# Designing a nanobody against a DUF3006 domain-containing protein

The target is a DUF3006 domain-containing protein from Nanoarchaeota.

Target sequence: MYESFDYIKEGIIYGKIKNIMKDKVIIEISGKEYAFDKPVDINKLNLGDYVRFYMKNNNIIYIEKISQNLYENIKKILESLNE

Starting nanobody, numbered sequentially along the chain: QVQLVESGGGLVQAGGSLRLSCAASGRTSSIDAMGWYRQAPGKQRELVAAIVSNGKLVYGDFVKGRFTISRGNAKNTVYLQMNSLSVEDTAVYYCAALVVPKDASKGSFLIPTEYWGQGTQVTVSS

Modelled complex:
């Protein structure tokens, strides 16, 4: 159902929590939804949270909640690079 | 492999001014944006200002024209001119550099690598 996030092997990614399922967390990244195995610190996060996470080899190693303001400002900066 | 060193922080009276500097070294030609974030105790980190490699500027809403980001002639240094400071501006200010992989899909994905400086304290007294 959800696409696998295989775009890169390692990096820091910004997204929004769209669903927390039994074994998976669904994160919206650049308008698309992707499934990841639940990381150990997922219980500190809620549906709709904006997040910054470090991913390596399809695994979330570290994830943290960020403010909507920070998320939107990072998005603006990154979108400016694509113009 | 980018290193960032901030300077210019300190104690200043309300209404006063400070100028922060951030010098980048290492693989600086790969930097896509540089800027400043701040964090006060008990608050979330927030964007102050950023300058994109194409010259575009982004400011946090709280700035309201009081702060100005600029680049040095060598483009490895950014400055933050802070005017009309108030107690609410007291925070640790962090320089940050953003690198986006060149081989990522064209225009379809936002995957930055971030580098951060150690932070410089700005304290505004009344």
């Amino acid at each position: 159902m959800y696409e696998s996030f295989d775009y890169i092997k390692e990096g820091i990614i910004y997204g929004k929590i769209k669903n927390i399922m039994k074994d998976k967390v669904i994160i919206e990244i650049s308008g698309k939804e992707y499934a990841f195995d639940k990381p150990v610190d997922i219980n500190k996060l809620n549906l709709g949270d904006y997040v910054r996470f470090y991913m390596k080899n399809n695994n979330i190693i570290y994830i943290e909640k960020i403010s909507q303001n920070l998320y939107e400002n990072i998005k603006k900066i990154l979108e400016s690079l694509n113009e | 492999q980018v290193q960032l060193v901030e300077s210019g922080g300190g104690l200043v009276q309300a209404g006063g001014s400070l100028r922060l500097s951030c010098a980048a070294s290492g693989r600086t030609s790969s930097i896509d944006a540089m800027g400043w974030y701040r964090q006060a105790p008990g608050k979330q980190r927030e964007l102050v200002a950023a300058i994109v490699s194409n010259g575009k500027l982004v400011y946090g809403d709280f700035v309201k024209g009081r702060f100005t980001i600029s680049r040095g002639n060598a483009k490895n240094t950014v400055y933050l001119q802070m005017n009309s400071l108030s107690v609410e501006d007291t925070a640790v200010y962090y320089c940050a550099a953003l690198v986006v992989p060149k081989d990522a899909s064209k225009g379809s994905f936002l995957i930055p690598t971030e580098y951060w400086g150690q932070g410089t304290q700005v304290t505004v007294s009344s």

All structures and outcomes here are computed predictions, not laboratory measurements.

## Round 1

Problem: V52E changes CDR2 of the starting design, whose placement on the target is uncertain. Is predicted binding improved or worsened?

Solution: Worsened, so V52 stays. The placement remains unreliable, and contacts cannot say why.

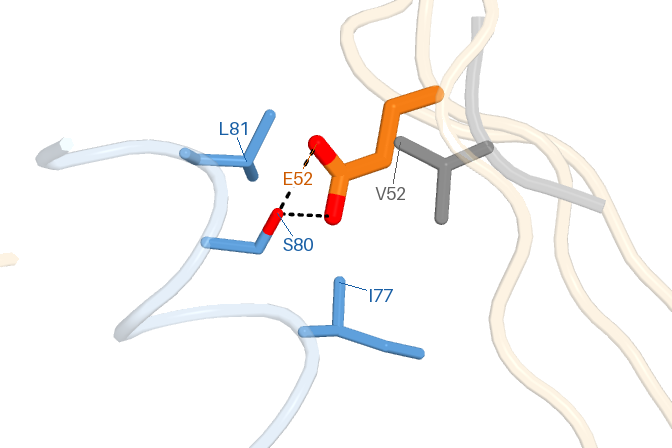
V52E near target I77, S80 and L81, with the old side chain gray, the new orange and target residues blue. Here and below, any dashes link polar atoms that lie close in one sampled model; only those that persist from model to model count as bonds in the text.

## Round 2

Problem: F109P replaces a CDR3 aromatic whose contacts are unknown. Does it give the target a stronger predicted partner?

Solution: No, an equivalent one, still without a dependable pose. F109 stays.

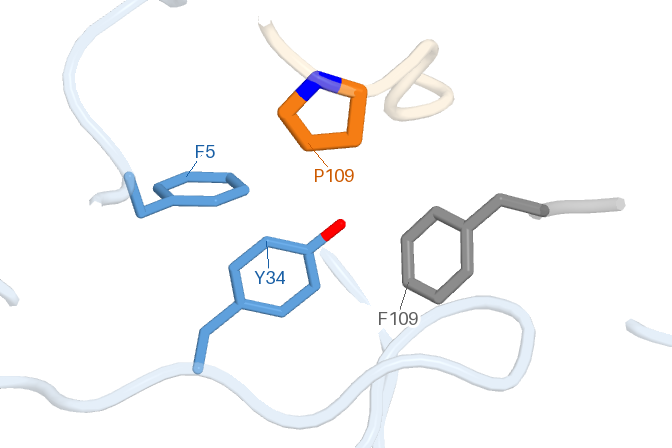
F109P near target F5 and Y34, the old binder overlaid on the new pose.

## Round 3

Problem: I111L shifts a side-chain branch in CDR3. How does it affect the modelled bound state?

Solution: Its stability is about the same and its geometry still unresolved. I111 stays.

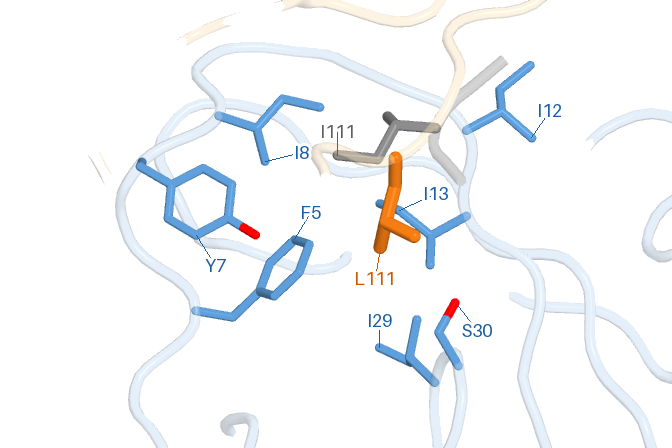
I111L near target I8, I12 and I13.

## Round 4

Problem: F109W and L110V enlarge one CDR3 residue and shrink the next. Do they improve predicted binding?

Solution: No, they are a step backward and are dropped. No trustworthy contacts explain it.

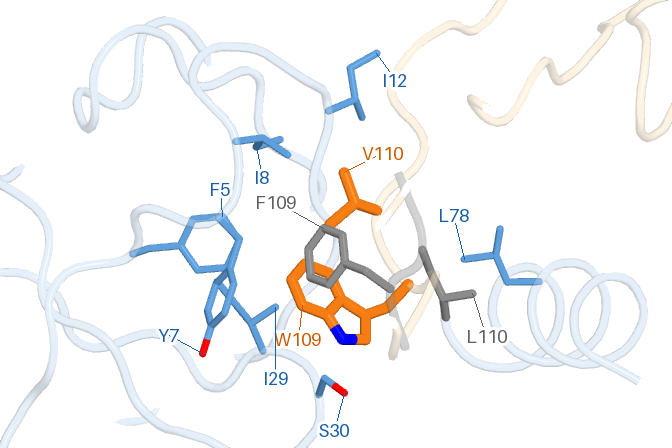
F109W and L110V near target F5, I8 and L78, the old binder overlaid.

## Round 5

Problem: P112L replaces a CDR3 proline in the still unplaced nanobody. Is it a help, a hindrance or neither for predicted binding?

Solution: A large help, giving the best design so far and a credible pose. L112 only grazes target E10 and G11, so the gain may come from freeing the loop of proline's backbone constraint.

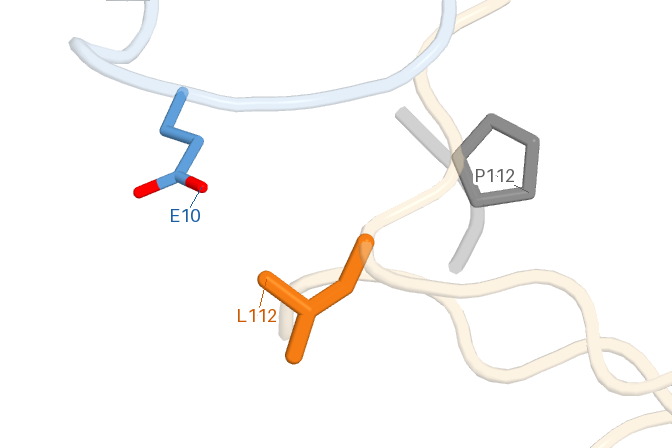
P112L near target E10, the old binder overlaid.

## Round 6

Problem: V52I and Y59F change CDR2, while G107L and E114Y change CDR3. V52 rests on target S80 and L81, Y59 brushes target N73, and G107's backbone hydrogen-bonds to target S30. E114 touches target I12, hydrogen-bonds to Y14 and forms a salt bridge with R52. Is predicted affinity better?

Solution: No, far poorer, and all four are dropped. The pose becomes uncertain. Losing E114's charge or G107's flexibility could be responsible, but neither is tested alone.

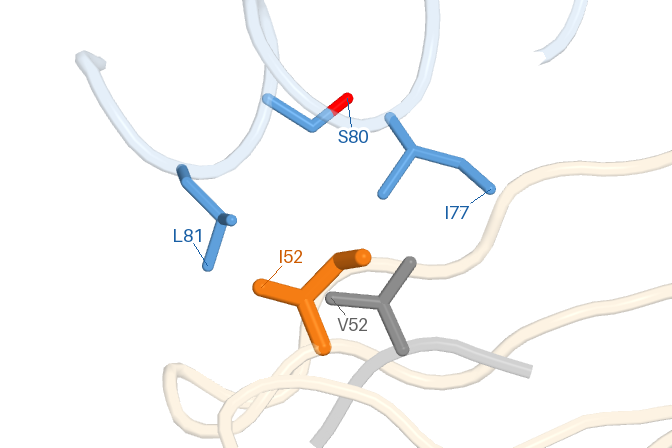
V52I near target I77, S80 and L81.

## Round 7

Problem: V58M lengthens a CDR2 residue lying against target K76 and I77. Is it a predicted improvement or regression?

Solution: A large regression, so V58 stays. M58 keeps both neighbours and binder L112 gains contacts, but binder L47, V100 and F109 lose target I77, L81 and Y14, respectively. The longer side chain may push the interface out of alignment.

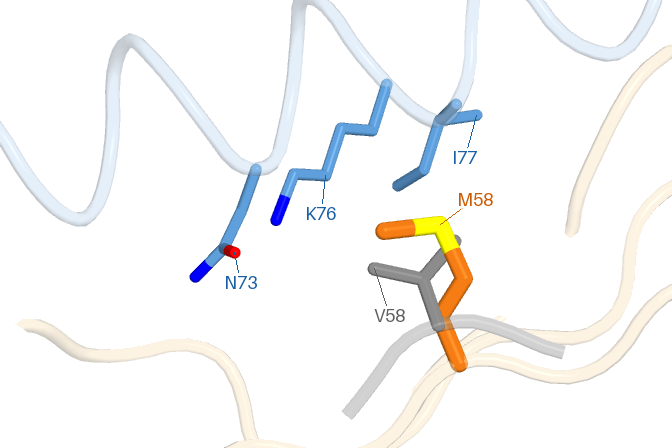
V58M near target N73, K76 and I77.

## Round 8

Problem: F109P and L110A shrink two CDR3 residues. F109 contacts target Y14, S30, Y71 and K75, while L110 contacts target I8, G11 and I13. Does the target gain a stronger predicted partner?

Solution: Yes, a stronger one, and both mutations carry forward. P109 meets target F5, I29 and Y34, and A110 meets target L78. Binder I111 inherits L110's patch, while L112 now makes the backbone hydrogen bond to target I12 in place of I111.

The loop apparently slips by one residue into a better fit. F109P alone is neutral in round 2, so any benefit from it probably depends on its neighbours.

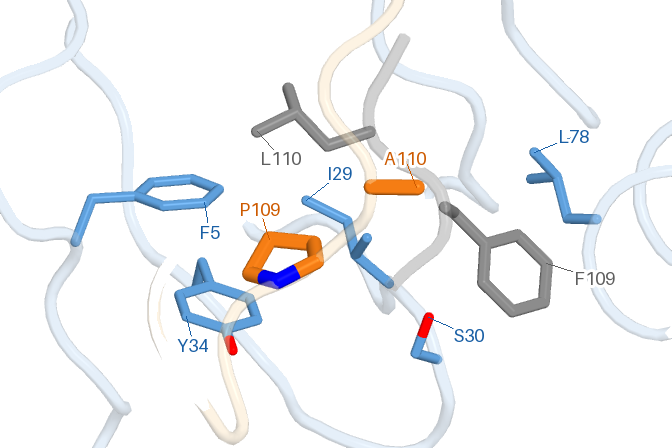
F109P and L110A near target F5, I29, Y34 and L78, the old binder overlaid.

## Round 9

Problem: V52M joins L98M, L112T and E114F in CDR3. V52 touches target S80 and L81, and L98 grazes target I77. Besides its backbone bond, L112 lies against target Y14 and L78, while E114 engages target I12, Y14 and R52. How does the modelled bound state respond?

Solution: It is greatly destabilised, leaving no reliable pose, and the set is dropped. Removing E114's charge is again a plausible cause, as is losing leucine's hydrophobic bulk at 112.

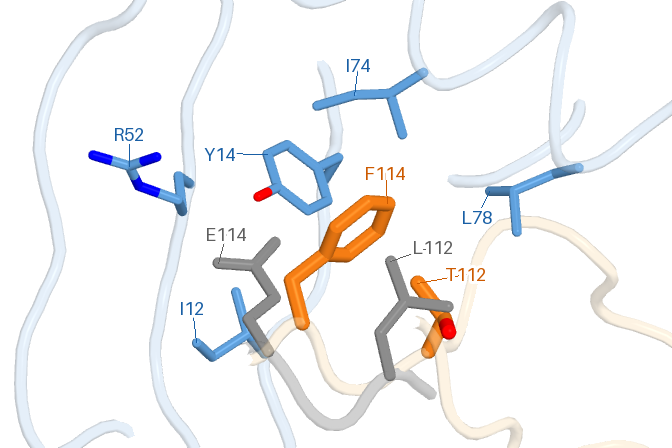
L112T and E114F near target I12, Y14, R52 and L78.

## Round 10

Problem: D32M in CDR1 and K56H in CDR2 accompany S105Y and G107Y in CDR3. D32 touches target L81, and K56 touches target S80 while pairing with E83. S105 has no lasting partner, and G107 skims target K32 and Y34. Is this a predicted improvement?

Solution: No, a step backward, and none is kept. M32 and H56 retain their packing, while Y105 brushes target L81 and N82, and Y107 target K9. The E83 salt bridge disappears, as does binder L47's contact with target I77, and either loss may contribute.

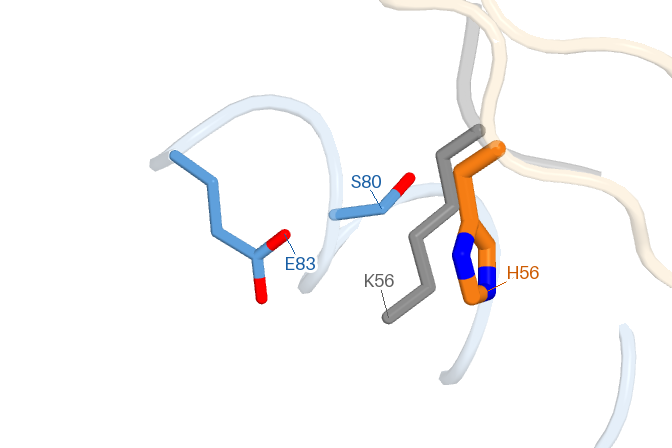
K56H near target S80 and E83.

## Round 11

Problem: K102R alters a CDR3 residue with no persistent target contact. Is it a predicted help, a hindrance or neither?

Solution: Neither, really, so K102 stays. Arginine keeps the charge and also finds no partner, which probably explains the tie.

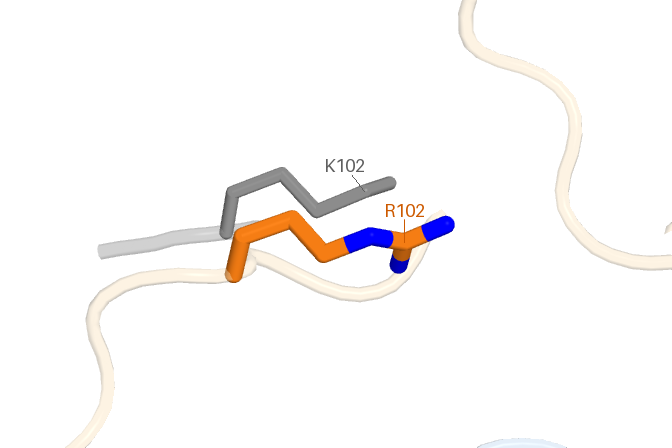
K102R, with no target residue close enough to draw.

## Round 12

Problem: K102R returns with A104G, at another CDR3 position that does not hold the target. Is predicted affinity better?

Solution: No, about equal, and neither is kept. Both residues remain unengaged, and a new contact between binder L112 and target I12 brings no evident benefit.

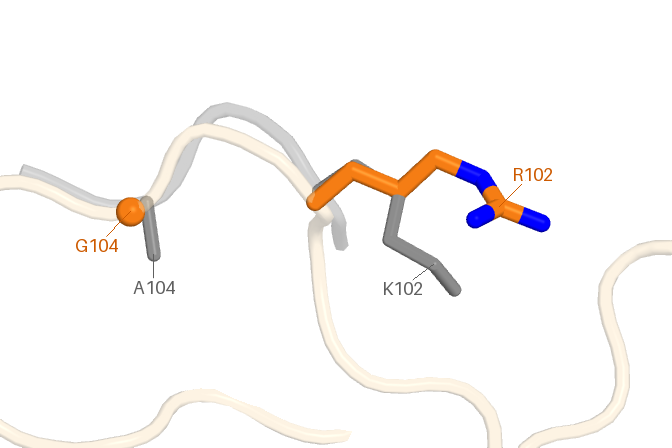
K102R and A104G, with no target residue close enough to draw.

## Round 13

Problem: D32N accompanies the CDR3 mutations A110D, I111T and E114D. D32 touches target L81, A110 target L78, and I111 target I8, G11 and I13. E114 engages target I12, Y14 and R52. Does predicted binding improve or regress?

Solution: It regresses sharply, and all are dropped. N32 keeps its contact, but D110 leaves target L78 to graze I12 and I13, and T111 trades target I8 for K9. D114 keeps its polar bonds but loses its packing, and binder R45 loses its salt bridge with target E64. Polar residues at 110 and 111 probably suit this hydrophobic surface poorly, though no mutation is isolated.

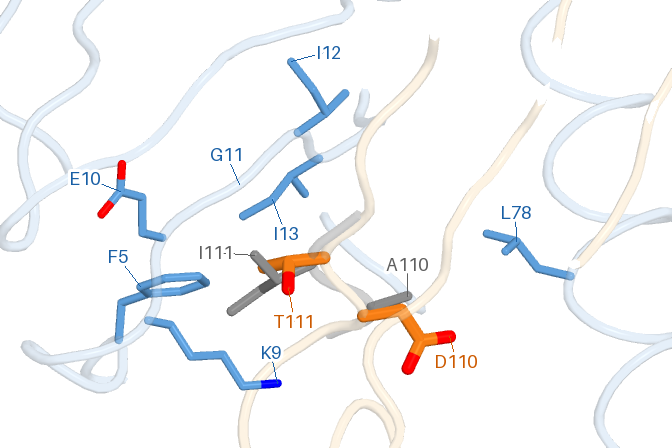
I111T and A110D near target K9, G11, I12, I13 and L78.

## Round 14

Problem: V52T joins L98M, P101L and S108R in CDR3. V52 rests on target S80 and L81, L98 just reaches target I77, and P101 and S108 lack stable contacts. Is the nanobody a stronger predicted partner?

Solution: Yes, and all four carry forward. T52 keeps only target L81, M98 settles against target I77, L101 brushes target E10, and R108 remains free. Flexible methionine may fit the target helix better, but L98M also appears in round 9's losing set and cannot take sole credit.

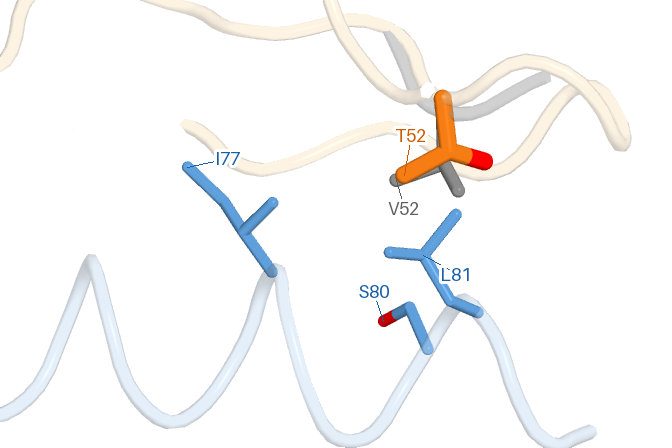
V52T near target I77, S80 and L81.

## Round 15

Problem: T52L comes with S105Y, P109L and L112I in CDR3. T52 touches target L81, S105 is unengaged, and P109 touches target F5 and I29. L112 bonds to target I12's backbone and leans on Y14. What happens to the modelled bound state?

Solution: Its stability is essentially unaltered, so none is kept. L52 adds target I77 and S80, Y105 grazes target K32, and L109 adds target Y34. I112 preserves the backbone bond and adds packing against target I12. Extra contacts evidently do not guarantee a better prediction.

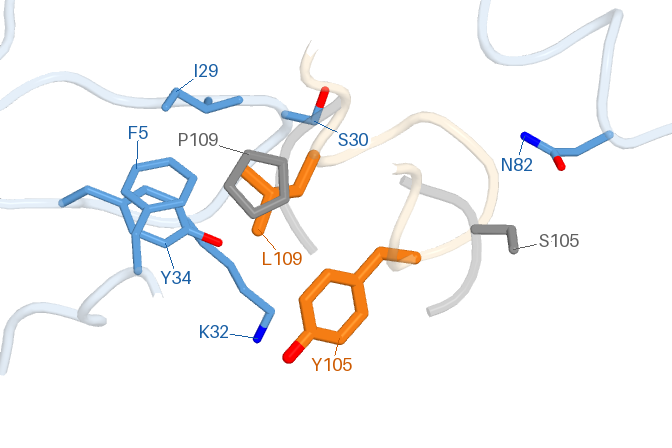
P109L and S105Y near target F5, I29, K32 and Y34.

## Round 16

Problem: M98F puts a ring where CDR3's methionine meets target I77. Does predicted binding improve on the best design so far?

Solution: No, it is a step backward, so M98 stays. F98 only skims target I77, while binder Q44 and E114 lose packing against target S67 and Y14, respectively. The rigid ring probably fits less well beside the helix.

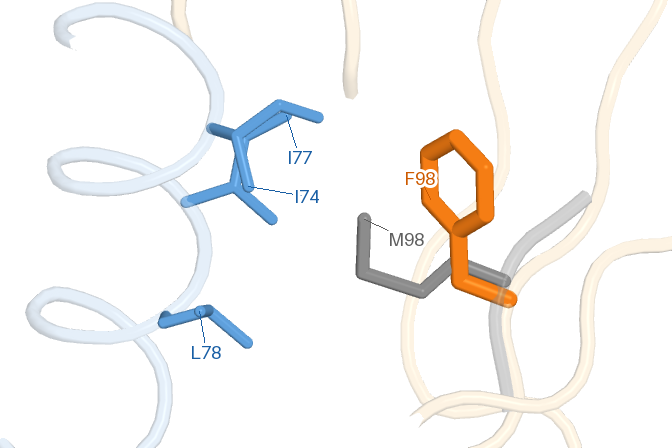
M98F near target I74, I77 and L78.

## What the predictions favor

The best design overall comes from round 14. It carries V52T, L98M, P101L, S108R, F109P, L110A and P112L, has a confidently modelled interface, and is predicted to bind far better than the start.

Final sequence: QVQLVESGGGLVQAGGSLRLSCAASGRTSSIDAMGWYRQAPGKQRELVAAITSNGKLVYGDFVKGRFTISRGNAKNTVYLQMNSLSVEDTAVYYCAAMVVLKDASKGRPAILTEYWGQGTQVTVSS

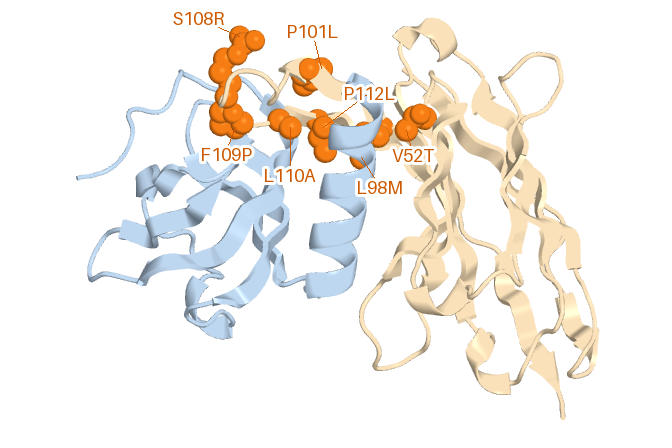
The final complex, with the target pale blue, the binder pale orange and mutated side chains as orange spheres.

The predictions favor a nonpolar CDR3 stretch: P109 on target F5 and I29, small A110 on target L78, and I111 on target I8, G11 and I13. Position 112 pairs with target I12's backbone and strongly prefers leucine to proline, with isoleucine apparently tolerated. Glutamate suits 114, reaching target Y14 and R52. Every variant replacing it fares far worse, though always alongside other mutations.

Along the target's helix, the predictions favor aliphatic or flexible side chains around target I77, supplied by binder L47, A50, compact V58 and M98. Binder D32 and T52 cover target L81, N54 and K56 meet target S80, and framework R45 pairs with target E64.

They disfavor methionine at 58, phenylalanine at 98, glutamate at 52 in the starting design and, less certainly, polar residues at 110 and 111. Conservative changes at 102 and 104, which make no steady contact, offer no predicted gain.